Researcher: The target is a cysteine-rich CPCC domain-containing protein from Bacillota: MENICPVCNYNKLFEPPYDSDGYGSDEICPCCGFQFGCDDYPDKMESQRRWREEWIKKGCIWFSKGRPAPYQWNAKEQLNKKND

The starting design is an 85-residue minibinder: SLEELLKMSYADRTPEQRDIYRRARFKIMLTNLRVKYAGKPDDPRFQAMVALQRERKEGEGVDFDEIMKKAKKEAKKRLKELAAQ

The predicted pose of the binder on its target:
């Protein structure tokens, strides 16, 4: 279980977004604003896809004011990041 | 009705039903978070999560302070019930 947001690929969540049973963590991603266990209904994958598309359409704006983007954060690099 | 809303597809909910669902889930989530971090008010993860919840709900017409107050009361009730078991 990795602490990576499936919407925007931000990799410093406090908890894994979903547990082994698929229940959401209730955490809000500071990058894209998606809340795991709240914004993922009725279909988890489709909700994540629509949220990602809208976030990208708005210009990949970092969501949180109080938890600011990491130094030299780049949305394009984050979205294109591969596990290897 | 909340239980019925939880069973409905998102597409089958009216805008009003979606708003009712979101407010109810928000209170439940905040209650659970306060129970999880009971005795740890200074935990930076707890504080960051609460701050993000406020930021997220700020533009949704939700009275965050009122819901947080209700969640705090409910969390205290649940902790007393757990301690009595």
């Amino acid at each position: 279980m990795e602490n990576i947001c499936p919407v925007c690929n931000y990799n410093k969540l406090f908890e894994p977004p979903y547990d082994s049973d698929g229940y959401g963590s209730d955490e809000i991603c500071p990058c894209c604003g998606f809340q795991f266990g709240c914004d993922d209904y009725p279909d988890k994958m489709e909700s994540q896809r629509r949220w990602r598309e809208e976030w990208i359409k708005k210009g990949c704006i970092w969501f949180s004011k109080g938890r600011p983007a990491p130094y030299q954060w780049n949305a394009k690099e984050q979205l294109n990041k591969k596990n290897d | 009705s909340l239980e019925e809303l939880l069973k409905m597809s998102y597409a089958d909910r009216t805008p009003e039903q979606r708003d009712i669902y979101r407010r109810a889930r928000f209170k439940i989530m905040l209650t659970n978070l306060r129970v999880k971090y009971a005795g740890k008010p200074d935990d930076p993860r707890f504080q960051a999560m609460v701050a993000l919840q406020r930021e997220r709900k700020e533009g949704e017409g939700v009275d965050f302070d009122e819901i947080m107050k209700k969640a705090k009361k409910e969390a205290k009730k649940r902790l007393k019930e757990l301690a009595a078991q």

How does it sit?

Modeller: All structures and outcomes here come from computational prediction, with nothing measured in a lab. The binder mainly uses its second and third helices. From the second, R25 and K36 form salt bridges with target D26 and E15. On the third, R45, A48 and M49 gather around target F14, L52 and R56 lie against target I28 and F63, and E55 holds the target loop from S64 to G66.

Researcher: The first trial is S9H, at a binder loop serine with no steady target contact. What happens?

Modeller: It is predicted to be neutral, so the start remains the working design. H9 meets target E46 and R50 and hydrogen-bonds to S47, but added contacts need not improve a design.

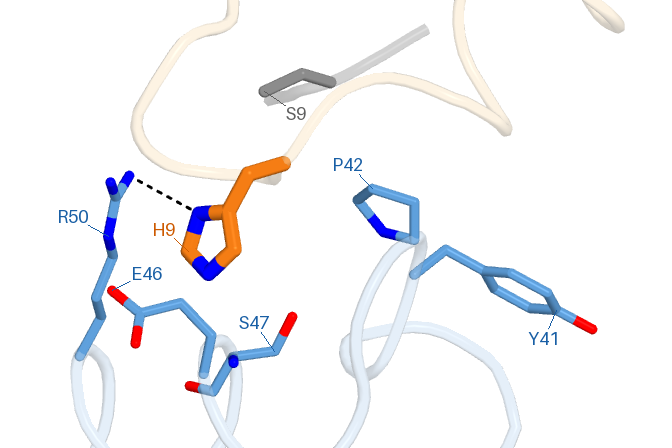
S9H near target Y41, P42, E46, S47 and R50, with the old binder overlaid on the new pose, the old side chain gray, the new orange and target residues blue. Each close-up shows one of several predicted models, with close polar atoms joined by dashes; the text counts only contacts that most of the models share.

Researcher: What about Y10T+L52R? Binder Y10 rests on target Y41 and P42, and L52 on target I28, P30, F63 and S64.

Modeller: The pair is predicted to be deleterious and is dropped. No reliable pose emerges. A charge may suit the leucine's largely nonpolar site poorly, though either substitution could be responsible.

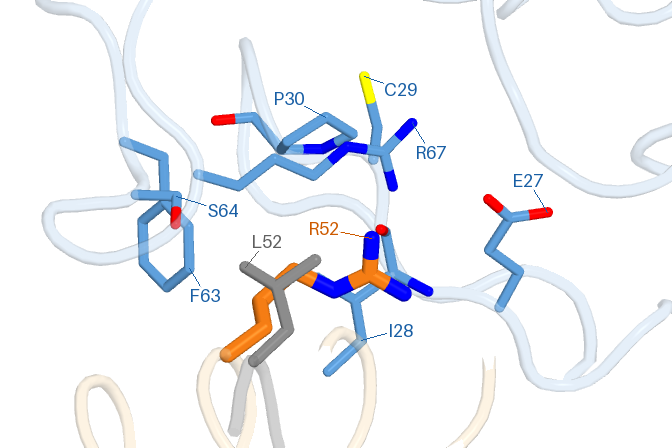
L52R overlaid on the earlier pose, near target I28, P30, F63 and S64.

Researcher: And R13M+R56W? Binder R13, in a loop, has no steady partner. R56 touches target I28, W51 and F63, bonds to the G33 backbone and pairs with D39.

Modeller: This is also predicted to be deleterious and is set aside. The binder's placement is uncertain, so loss of the salt bridge is only a possible cause.

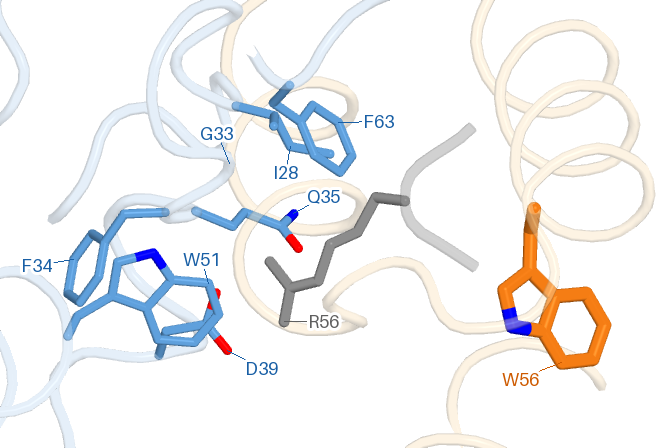
R56W overlaid on the earlier pose, near target I28, G33, D39, W51 and F63.

Researcher: R25N+K36V changes the second-helix residues that pair with target D26 and E15. R25 also bonds to the backbone of target G37.

Modeller: The predicted effect is deleterious, so both originals stay. There is no dependable pose, but removing positive charges plausibly weakens attraction to this acidic surface.

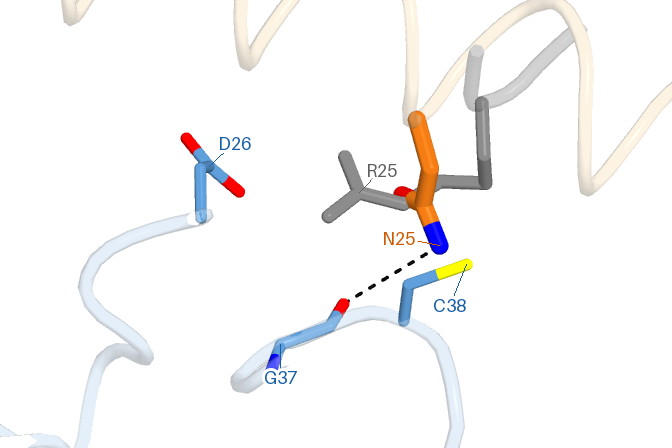
R25N with target D26, G37 and C38.

Researcher: How does Y10Q+K57Y fare? Binder Y10 lies on target Y41 and P42, while K57, on the third helix, grazes target Q35.

Modeller: It is predicted to be beneficial and becomes the working design. Y57 hydrogen-bonds to target Q35, Q10 has no steady contact, and binder N32 gains a bond to target D26. The new bonds may outweigh the lost packing, but neither substitution can be credited alone.

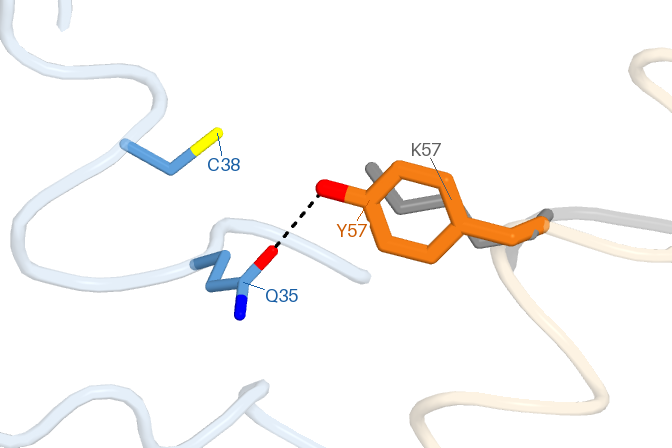
K57Y with target Q35 and C38.

Researcher: Next is E55D+R56L. Binder E55 bonds to target S64 and the backbone of K65 and G66. R56 contacts target I28, F63, G33 and D39.

Modeller: That is predicted to be strongly deleterious and is not kept. No pose is trustworthy. Aspartate keeps the charge but may fall short of the loop, and leucine cannot make arginine's polar contacts.

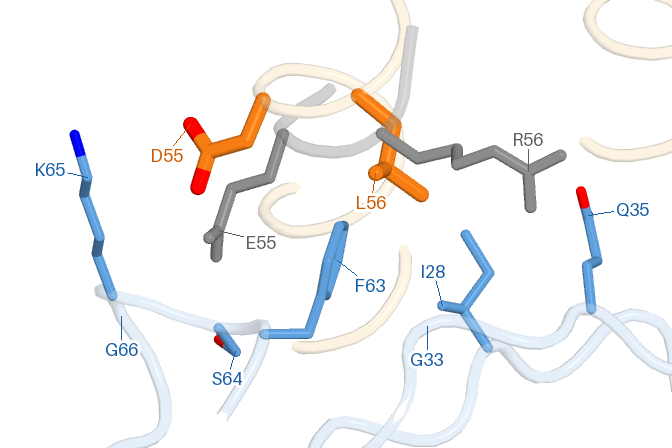
E55D+R56L overlaid on the earlier pose, near target I28, G33, F63, S64, K65 and G66.

Researcher: What does E55K do alone, replacing that same loop-binding glutamate?

Modeller: By itself it is predicted to be strongly deleterious, so E55 stays. The binder cannot be placed reliably. A carboxylate can accept hydrogen bonds from backbone amides and a serine hydroxyl, and lysine's inability to do so probably matters.

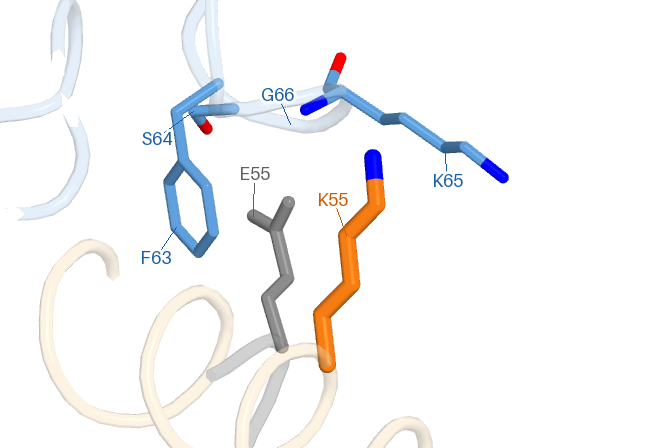
E55K overlaid on the earlier pose, near target F63, S64, K65 and G66.

Researcher: And N32T+E55A? Binder N32, on the second helix, bonds to target D26, and E55 to the target's S64 loop.

Modeller: Again the prediction is strongly deleterious, and the pair is discarded. The pose is unresolved. Alanine's side chain offers the loop no hydrogen bonds, although N32T may contribute too.

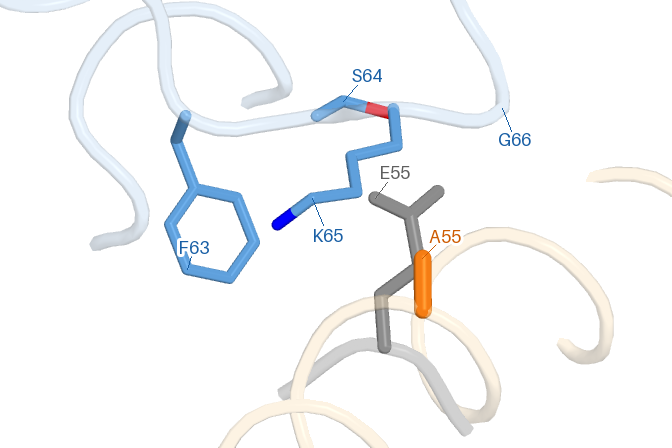
E55A with target F63, S64, K65 and G66.

Researcher: M49K+E55K combines the charge reversal at that loop with a change to binder M49, which touches target F14, E15 and E27.

Modeller: Predicted to be strongly deleterious, it leaves the working design unchanged. No convincing pose forms. E55K could account for this alone, so it says little about M49K.

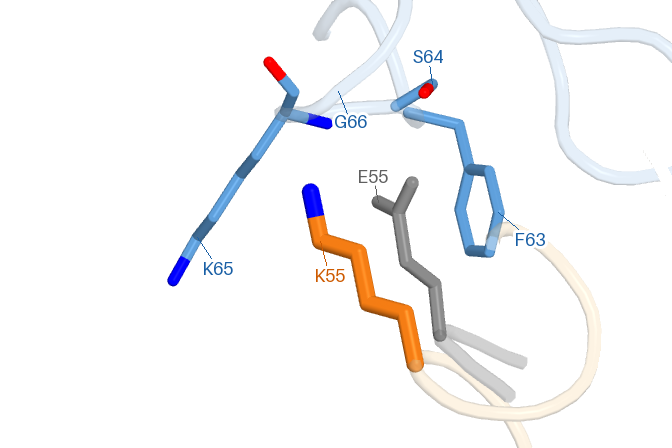
E55K from this pair, overlaid on the earlier pose near target F63, S64, K65 and G66.

Researcher: What about M29A? This second-helix methionine lies against target D26 and Q35.

Modeller: It is predicted to be strongly beneficial and is carried forward. A29 still touches target D26, and binder L33 now reaches it too. A small, helix-favoring side chain probably lets the helix settle where methionine crowds a polar surface.

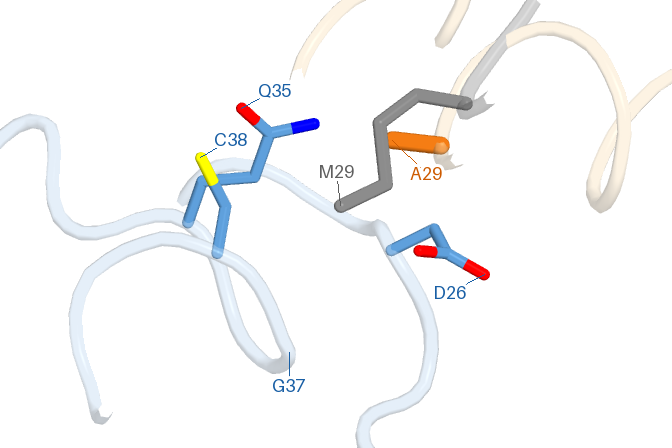
M29A with target D26, Q35, G37 and C38.

Researcher: In N32L+R45W, binder N32 starts out bonded to target D26, and R45 rests on target F14.

Modeller: Together they are predicted to be strongly deleterious, and neither is kept. W45 touches target F14 and E15, but L32 has no steady partner. Binder L33 loses target D26, and binder Y37 loses a bond to target E15. The lost polar contacts may cost more than the aromatic ring supplies.

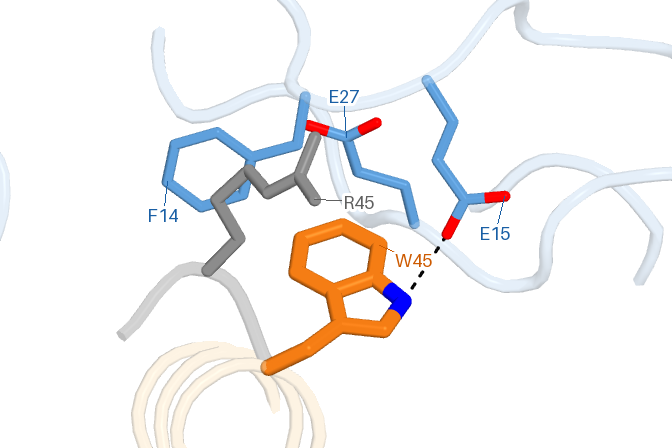
R45W with target F14, E15 and E27.

Researcher: And K7A+R56W? Binder K7, on the first helix, only brushes target P42. R56 still engages target I28, F63, G33 and D39.

Modeller: The combination is predicted to be deleterious and is dropped. A7 remains peripheral. W56 retains the packing and backbone bond but lacks the salt bridge to target D39, and binder M49 loses target E15. The missing charge pair is a likely cause, though it is not isolated.

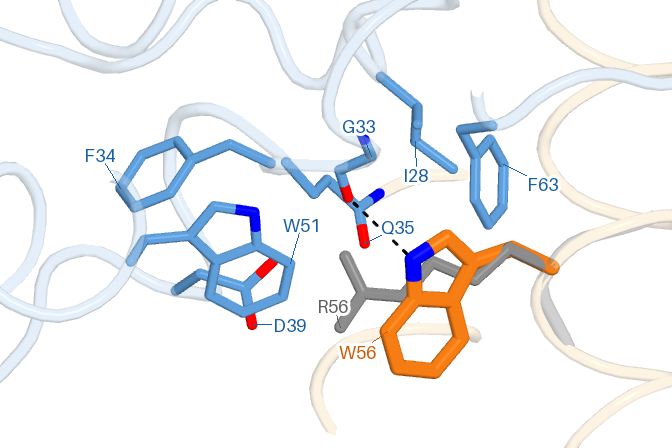
R56W with target I28, G33, D39, W51 and F63.

Researcher: How about L33Y+Y57L? Binder L33 leans on target D26, and Y57 bonds to target Q35.

Modeller: The prediction is neutral, so the working design stands. Y33 bonds to the backbone of target D26 and E27, while L57 makes no steady contact. Binder Y37 and M49 lose target E15 and E27, respectively. Gains and losses may cancel.

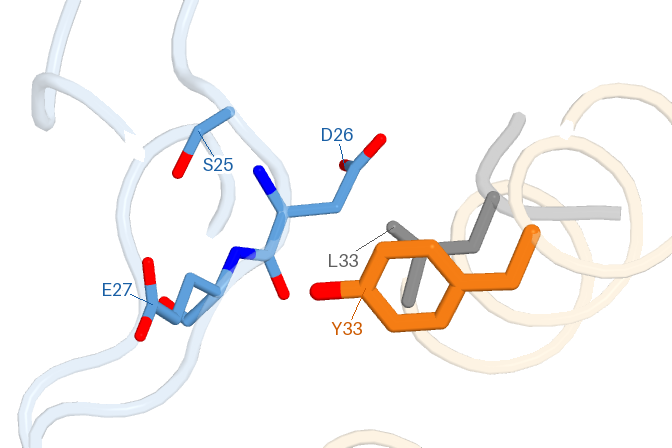
L33Y with target S25, D26 and E27.

Researcher: What does L52R do alone, at the leucine seated among target I28, P30, F63 and S64?

Modeller: It is predicted to be strongly deleterious, and leucine stays. R52 still touches target I28 and P30, reaches G66 and R67 and bonds to S64, but leaves F63. Placing a positive charge in a nonpolar patch beside target R67 probably costs more than the bond returns.

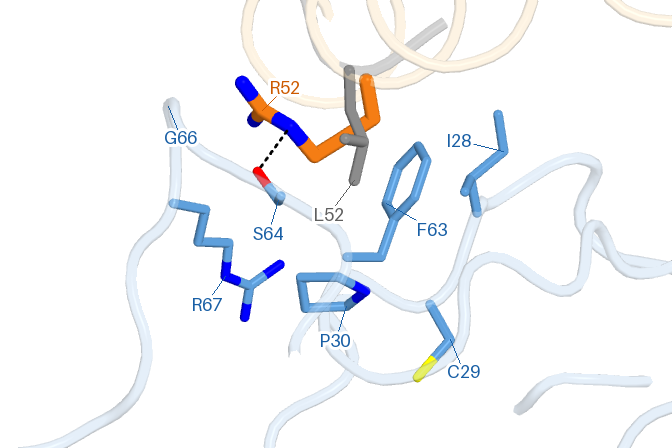
L52R with target I28, P30, F63, S64, G66 and R67.

Researcher: Next is R22L+Q53K. Binder R22, on the second helix, has no steady contact. Q53, on the third, bonds to the backbone of target D26 and touches I28.

Modeller: This pair is predicted to be strongly beneficial and joins the working design. K53 keeps the glutamine's contacts, and L22 skims target C38 and D39. Binder Q10 now bonds to target S47 and the backbone of D39 and Y41, while binder L33, Y37 and M49 lose contacts at target D26 or E15. Lysine may suit the acidic surroundings, or the binder's loop may seat better, but the substitutions' shares cannot be separated.

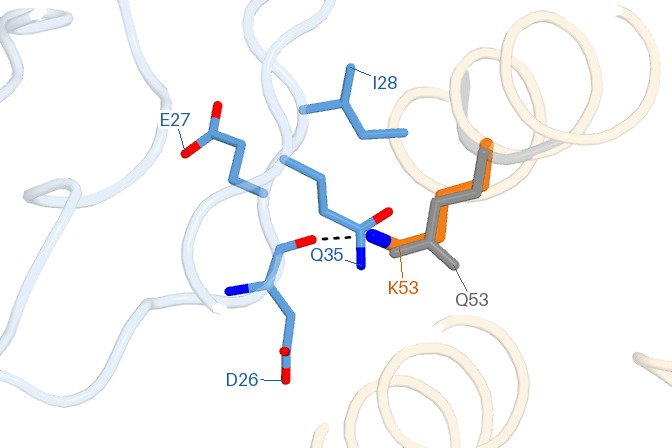
Q53K with target D26, E27, I28 and Q35.

Researcher: And A48L, where the binder's alanine touches target F14?

Modeller: That is predicted to be neutral and is not adopted. L48 keeps target F14 and adds R67, suggesting there is room for bulk but little reward.

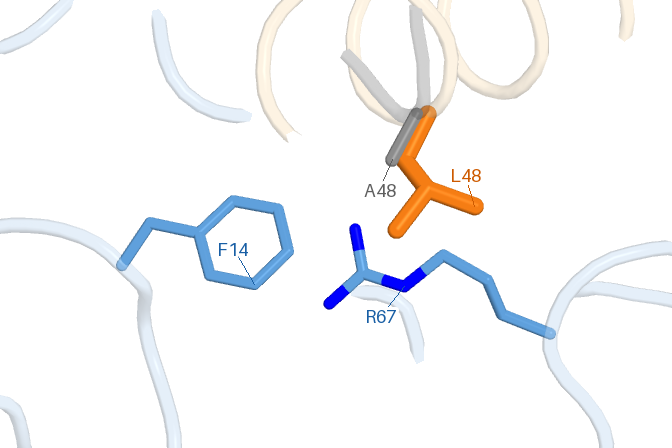
A48L with target F14 and R67.

Researcher: What about L6F+E55L? Binder L6, on the first helix, lies against target Y41, and E55 still bonds to the target's S64 loop.

Modeller: It is predicted to be strongly deleterious and is left out. No reliable placement results. Leucine cannot replace the glutamate's hydrogen bonds, which likely explains the decline, while the effect of L6F remains unknown.

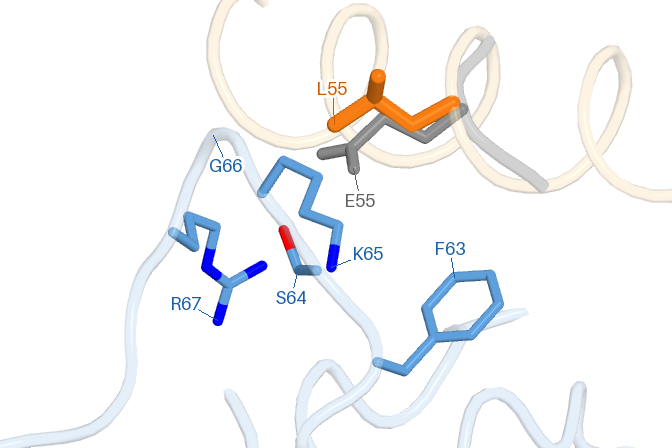
E55L overlaid on the earlier pose, near target F63, S64, K65, G66 and R67.

Researcher: Which design ranks highest overall?

Modeller: The one carrying Y10Q+R22L+M29A+Q53K+K57Y, which ranks far above the start and has a confidently predicted interface: SLEELLKMSQADRTPEQRDIYLRARFKIALTNLRVKYAGKPDDPRFQAMVALKRERYEGEGVDFDEIMKKAKKEAKKRLKELAAQ

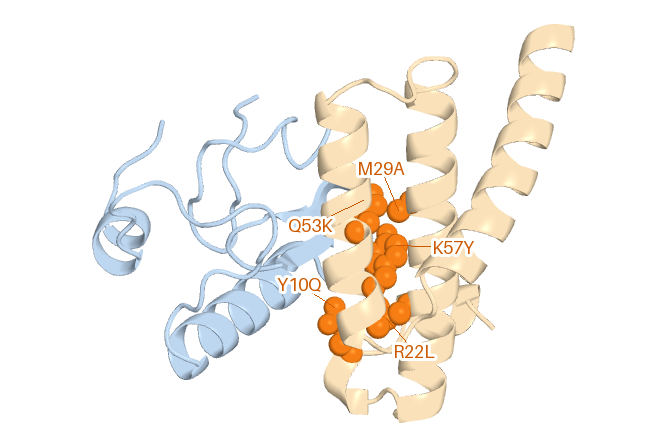
The final complex, with the target pale blue, the binder pale orange and side chains that differ from the start as orange spheres.

Researcher: What does this target want from a binder?

Modeller: The predictions favor a third helix with glutamate at 55 to hydrogen-bond to the target's S64 to G66 loop, and nonpolar leucine at 52 against target I28, P30 and F63. They also favor small alanine at binder position 29, facing target D26. Single substitutions support all three choices.

Paired substitutions suggest keeping binder R56, which combines packing with a salt bridge to target D39, and polar or positive side chains facing the target's acidic surface: binder R25, N32, K36 and K53. In the final model, binder Q10 and Y57 add hydrogen bonds, Y21 and F26 cover target C38, and binder R45, A48 and M49 surround target F14.

The predictions argue against positive charge at binder 52 or 55 and methionine's bulk at 29. Every variant that replaces binder E55 or R56 ranks lower, and extra contacts from positions 9 or 48 bring no predicted gain.